# Fitting a minibinder to an S4 domain protein

How can a helical binder cover greasy side chains on exposed strands while accommodating the charged groups around them? That is the problem posed by this site on an RNA-binding S4 domain-containing protein from Alphaproteobacteria. All structures and binding effects here are computed, not measured in a laboratory.

Target sequence: MRLDKYLWFVRLTKTRGLAQDIAEAGHMRIDGRVVEQAHAAVRVGNVLTFPLHDRVRVIRVEALPARRGPAPEARSCYTDLGSAKPNSVDD

Starting minibinder: NQARYMKLVREGAAFGRKNPDLSSLPKDARPARRGLNAAFEKVAAAGSISDDGYQLIVEILLTALDAEKDKKSPHYLFYKRTLDSMQRLAQ

The predicted pose of the binder on its target:
Amino acid sequence: MRLDKYLWFVRLTKTRGLAQDIAEAGHMRIDGRVVEQAHAAVRVGNVLTFPLHDRVRVIRVEALPARRGPAPEARSCYTDLGSAKPNSVDD
Amino acid sequence: NQARYMKLVREGAAFGRKNPDLSSLPKDARPARRGLNAAFEKVAAAGSISDDGYQLIVEILLTALDAEKDKKSPHYLFYKRTLDSMQRLAQ
């Protein structure tokens, strides 16, 4: 699955254009390797590292969604390795 | 190797506490250093390192080291040694 589409479908970016910008600026890593192409392949088990707003996010891909679905569906597609919110209640 | 990993993690957390001022870094390198400090603190507070915790720290170390242009700074050298030690323990 394309990197830019994945980030957008799982709601890690609000727009596909933001995902493209991150990748093309050379700020994205897949499995520890820098990627510079928005169409880079994403597979289950990949670890993605990228800046988002004022934070660097590190996520593991758990599933490849077929659509940009609701937030709960999107969150099931990845594990945020940096998040320590086992009980984050809201949203 | 839990004890050896945790020594490195606690040293990384202590280093971040002793060096809280990021103003010497370029603005675009600061998000990765903030994420790195947070990751060391999270794993140190957990008291053990999981495969996810290891991967989080290694991926953020890679990102933070790439973002720093001064490869002779004491900060860069400390984190480079930490990364190398973490990876040697995983072999």

Each candidate is built from and compared with the template, the best design so far, beginning with this 91-residue minibinder.

## D to N at position 52 and L to S at position 56

What happens to binding with these two helix 3 mutations?

Result: Predicted binding gets weaker. At binder position 52, a salt bridge to target R60 becomes a hydrogen bond. Binder L56 covers target V58, L81 and G82, whereas serine reaches only L81. Either loss could be responsible.

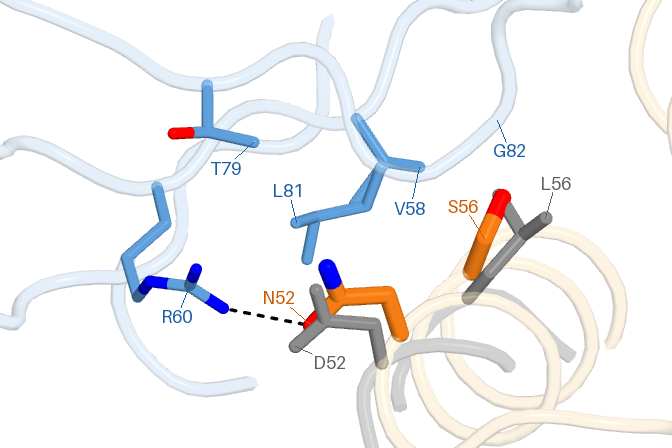
D to N at position 52 and L to S at position 56, old side chains gray and new orange, with target V58, R60 and L81 in blue. In every panel, a dashed line is a polar contact in that particular model; a bond that most other predictions lack is treated as absent in the text.

## L to V at position 56

Is L to V at position 56 likely to gain or lose affinity?

Result: It is predicted to lose affinity. Valine touches the same target residues, but binder K42 loses its hydrogen bonds to the backbone of target L81 and S83. The shorter, branched side chain may seat helix 3 differently.

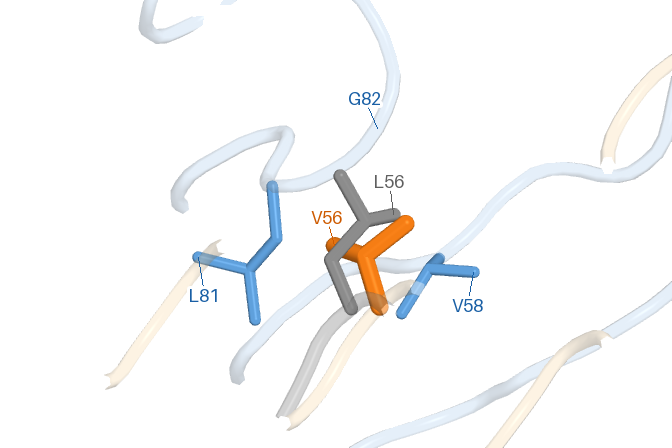
L to V at position 56, with target V58, L81 and G82.

## P to T at position 31 and E to D at position 59

Does this pair disrupt association with the target?

Result: Yes, modelled association weakens. In helix 2, threonine rests against target D54 and R55, which proline only grazes. In helix 3, the shortened acid leaves target V47 and V58 for T49. The two effects cannot be separated.

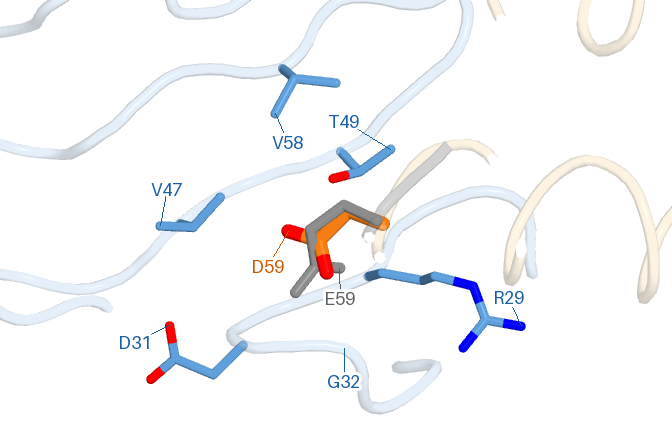
E to D at position 59, with target V47, T49 and V58.

## D to N at position 66

Would ordering D to N at position 66 give me a better binder?

Result: No, a far worse one is predicted. Binder D66, on helix 3, forms a salt bridge with target R29. With the similarly sized but neutral asparagine, no reliable complex emerges, suggesting that this template depends on the charge.

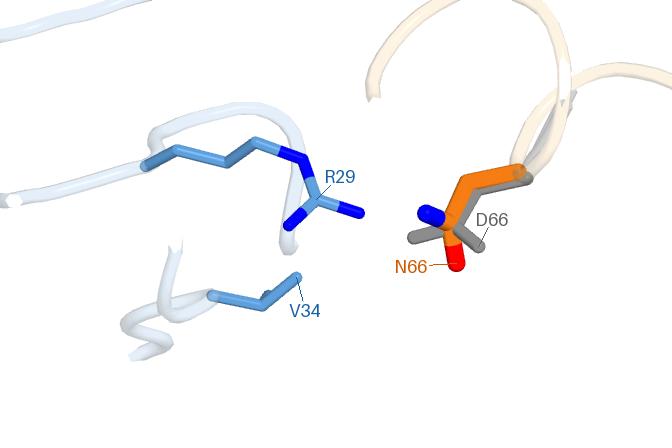
D to N at position 66, overlaid on the template's pose, with target R29 and V34.

## A to G at position 32

What happens to binding if we go with A to G at position 32?

Result: Computed binding gets much weaker. This helix 2 alanine only brushes target V56, yet the glycine candidate cannot be placed with confidence. So light a contact explains little; glycine may loosen the helix.

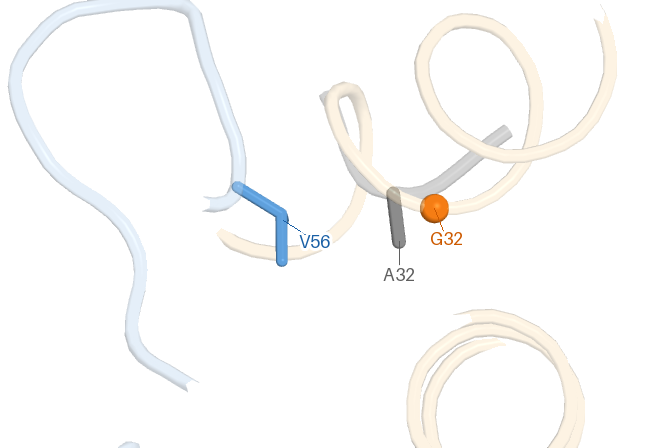
A to G at position 32, overlaid on the template's pose, with target V56.

## E to R at position 59

Is affinity likely to rise or fall with E to R at position 59?

Result: It is expected to fall sharply. The glutamate lies against target V47 and V58, while arginine yields no dependable binding mode. A longer, positive side chain may fit poorly near target R29.

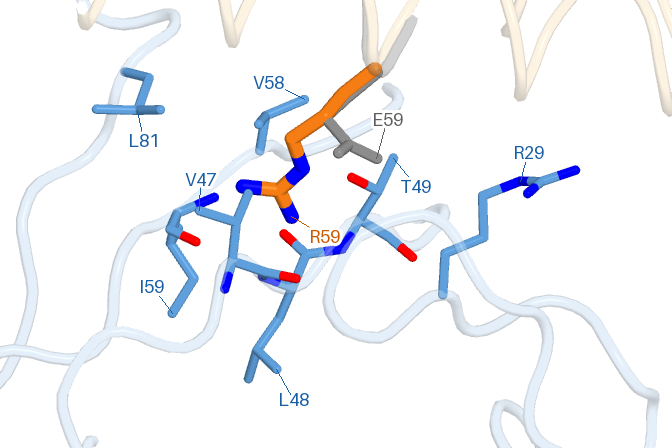
E to R at position 59, overlaid on the template's pose, with target R29, V47 and V58.

## L to E at position 56 and L to M at position 62

Do these helix 3 mutations disrupt association?

Result: Yes, severely, in the prediction. The binder's placement becomes uncertain. Binder L62 only skims target R29, so the likelier cause is a charge replacing leucine against target V58 and L81, though neither mutation is tested alone.

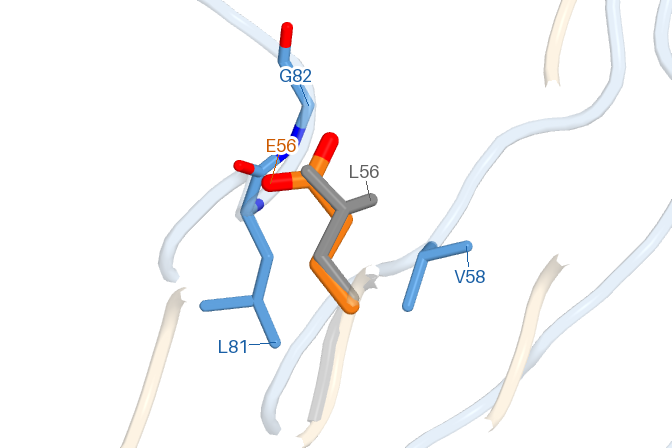
L to E at position 56, overlaid on the template's pose, with target V58, L81 and G82.

## D to V at position 28

Would D to V at position 28 give me a better binder than I have now?

Result: Yes, a better binder is predicted, and it becomes the template. Neither residue at this helix 2 position keeps steady contact with the target. Binder E59 gains a hydrogen bond to target T49, but the contacts do not show why.

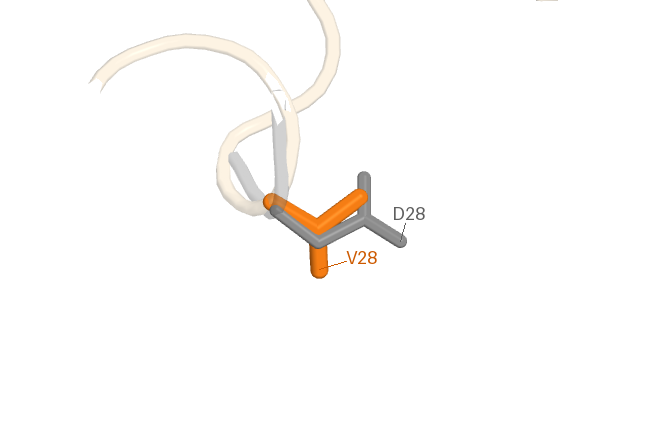
D to V at position 28, with no target residue near enough to draw.

## K to R at position 42 and I to L at position 60

What happens to binding if we make both mutations?

Result: Predicted binding improves greatly, and both join V28 in the template. On helix 2, lysine hydrogen-bonds to the backbone of target L81 and S83; arginine bonds to that of L81 and G82 and leans on A84. On helix 3, leucine extends isoleucine's coverage of target V58 to V56.

Target R29 also trades its salt bridge with binder D66 for one with E59, adding hydrogen bonds to binder T63 and the E59 backbone. Neither mutation can be credited alone.

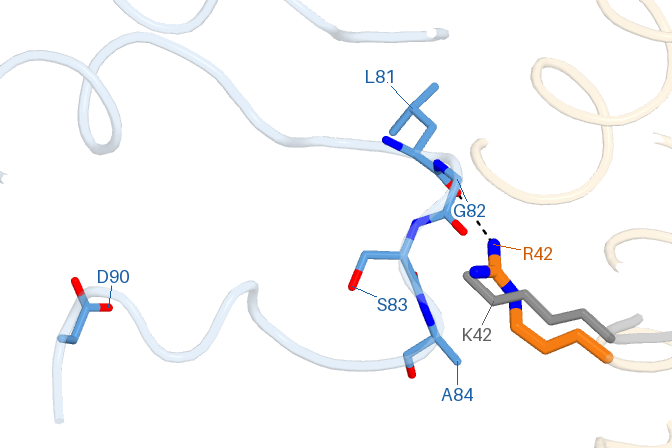
K to R at position 42, with target L81, G82, S83 and A84.

## T to L at position 63

Is T to L at position 63 likely to gain or lose affinity?

Result: A large loss is predicted. Leucine keeps this helix 3 position against target V56 but cannot make threonine's hydrogen bond to R29. Binder E59 also loses its polar links to target R29 and G32. Extra bulk may disturb this polar cluster.

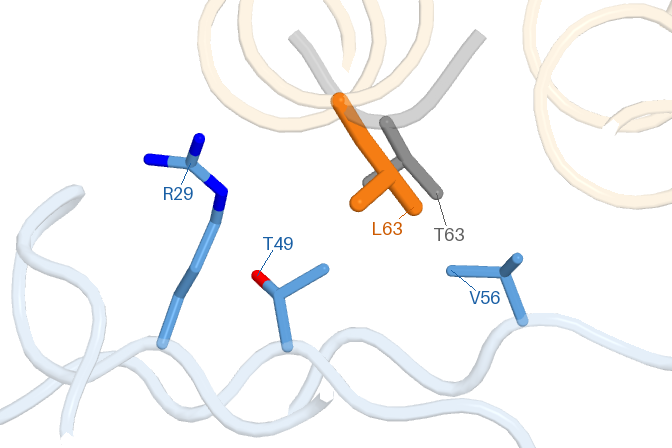
T to L at position 63, with target R29, T49 and V56.

## L to K at position 60

Does L to K at position 60 disrupt association?

Result: Yes, modelled association is badly disrupted. Leucine sits on target V56 and V58, whereas lysine gives no convincing complex. Burying a charge against those valines is probably costly.

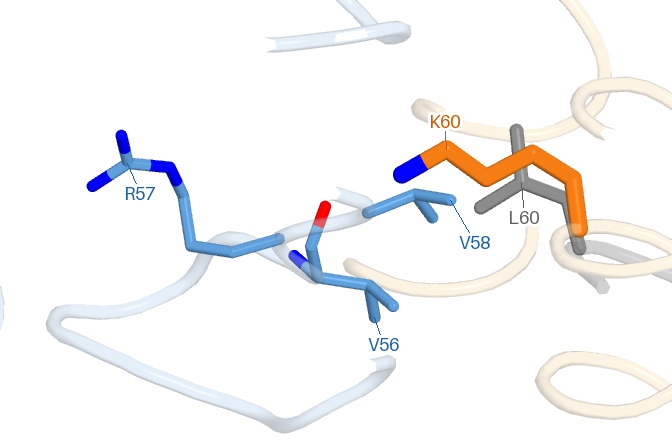
L to K at position 60, overlaid on the template's pose, with target V56 and V58.

## E to R at position 59 in the current template

Would ordering E to R at position 59 now give me a better binder?

Result: No, a much worse one is expected. Here the glutamate pairs with target R29 and hydrogen-bonds to T49 and the G32 backbone. Arginine again leaves the binding mode unresolved, plausibly through repulsion and crowding.

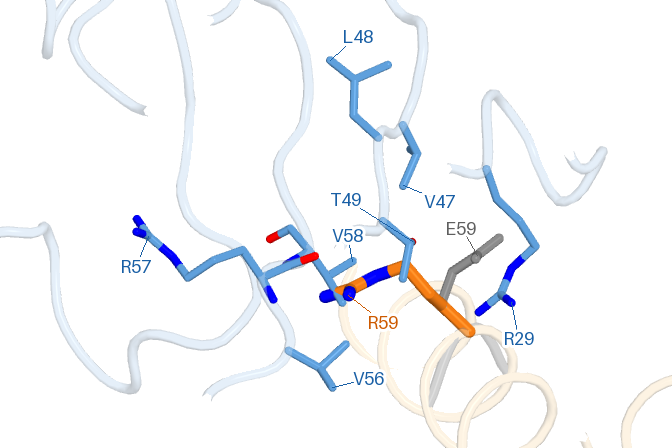
E to R at position 59, overlaid on the template's pose, with target R29, T49 and V58.

## P to R at position 31 and T to K at position 63

What happens to binding with these two positive charges added?

Result: Predicted binding gets far weaker. In the template, proline meets target D54 and R55, and threonine bonds to target R29. The candidate has no trustworthy placement. Each new charge would lie near a target arginine, so either could be at fault.

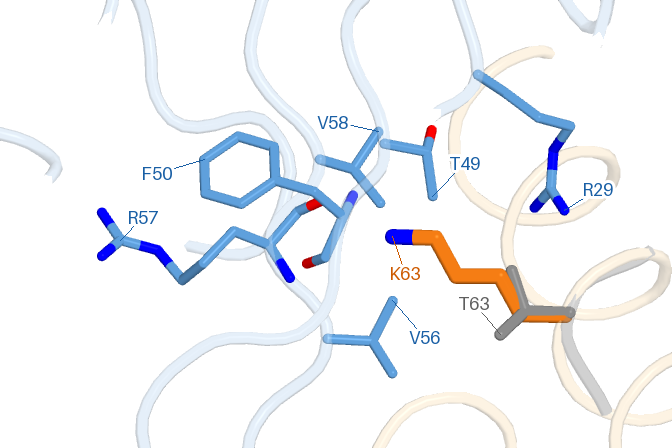
T to K at position 63, overlaid on the template's pose, with target R29, T49 and V56.

## L to V at position 60

Should we expect L to V at position 60 to gain or lose affinity?

Result: Expect a large loss. Valine scarcely reaches target V58 and misses V56, while binder R42 loses its hydrogen bond to target G82. Being nonpolar seems insufficient without leucine's reach.

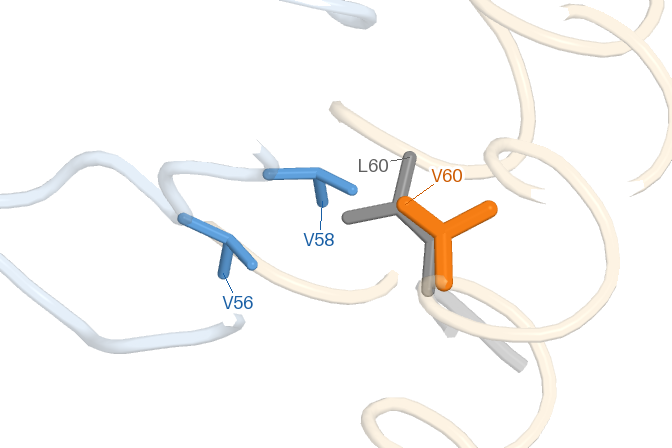
L to V at position 60, with target V56 and V58.

## A to K at position 32

Does A to K at position 32 disrupt association?

Result: Yes, computed association suffers greatly. Alanine's light touch on target V56 disappears, and lysine finds no lasting partner. The binder shifts, and its E59 and T63 release target R29. Lysine may be too large for the original arrangement.

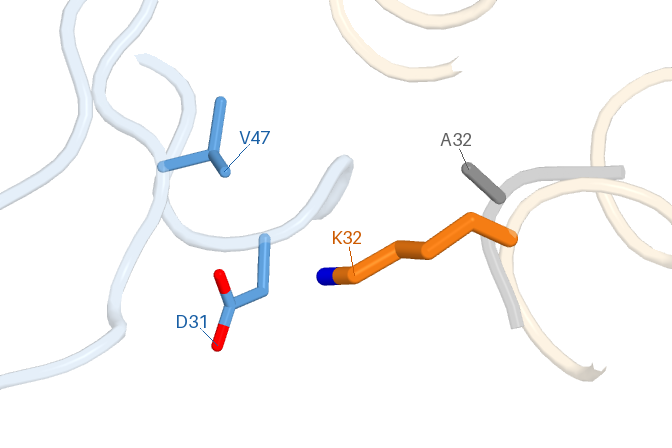
A to K at position 32, with the old binder overlaid on the new pose and target D31 and V47 drawn.

## L to A at position 56

Would ordering L to A at position 56 give me a better binder?

Result: No, the prediction is a far worse one. Alanine retains target L81 but gives up V58 and G82, and binder R42 loses its bond to target G82. As with valine, a smaller side chain apparently underfills this patch.

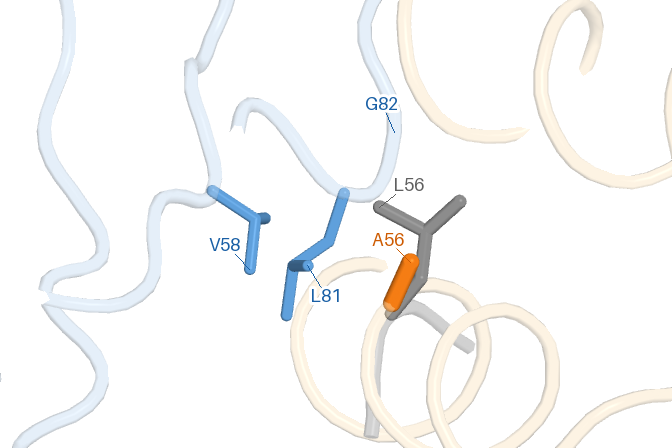
L to A at position 56, with target V58, L81 and G82.

## P to M at position 31

What happens to binding if we go with P to M at position 31?

Result: Predicted binding improves, and the mutation is kept. Methionine retains proline's contacts with target D54 and R55 and adds P51, while binder V28 now settles against target H27 and P51. This broader helix 2 packing may outweigh the polar bonds that binder E59 and T63 lose with target R29. Those bonds are therefore unlikely to explain the earlier setbacks by themselves.

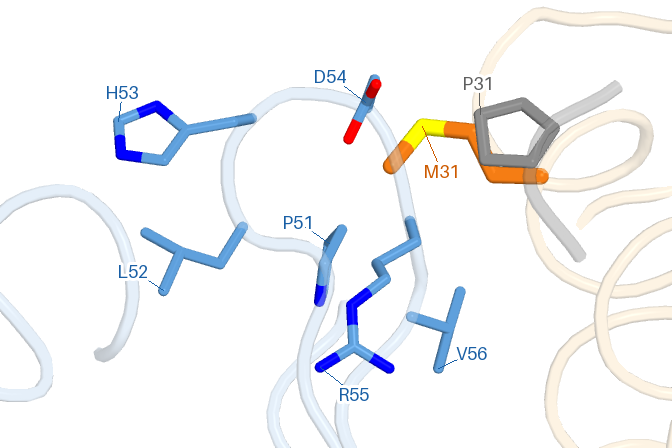
P to M at position 31, with target P51, D54 and R55.

## Which design comes out best?

The best design carries D to V at position 28, P to M at position 31, K to R at position 42 and I to L at position 60. It is predicted to bind far better than the start, with a confidently modelled interface.

Final sequence: NQARYMKLVREGAAFGRKNPDLSSLPKVARMARRGLNAAFERVAAAGSISDDGYQLIVELLLTALDAEKDKKSPHYLFYKRTLDSMQRLAQ

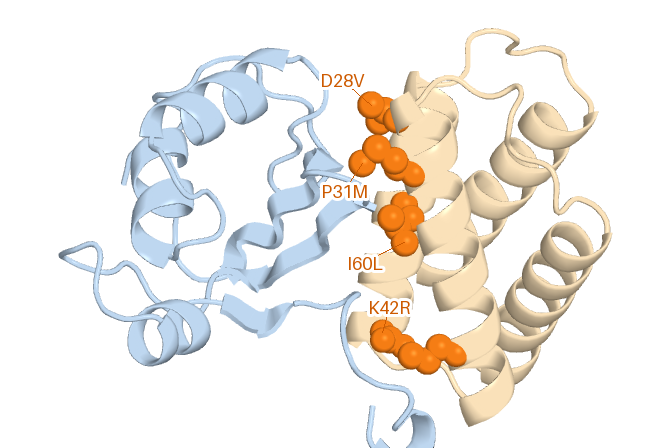
The final complex, with the target pale blue, the binder pale orange and side chains that differ from the start as orange spheres.

## What does this target want from a binder?

The predictions favor a nonpolar core on helix 3, with binder L56 over target V58, L81 and G82, and binder L60 over target V56 and V58. On helix 2, nonpolar V28 and M31 extend the coverage to target P51.

Around that core, they favor matched polar groups. Binder D52 and D66 pair with target R60 and R29 respectively, binder E59 reaches target T49 and G32, and binder R34 and R42 hydrogen-bond to the target backbone at D54 and L81. The individual contributions of binder D52, R34 and R42 remain untested.

They also favor keeping the binder's small alanine at 32 and compact, polar threonine at 63. The mutations to avoid are smaller or charged residues at 56 and 60, charge reversal at 59, a neutral amide at 66, leucine at 63, and glycine or lysine at 32.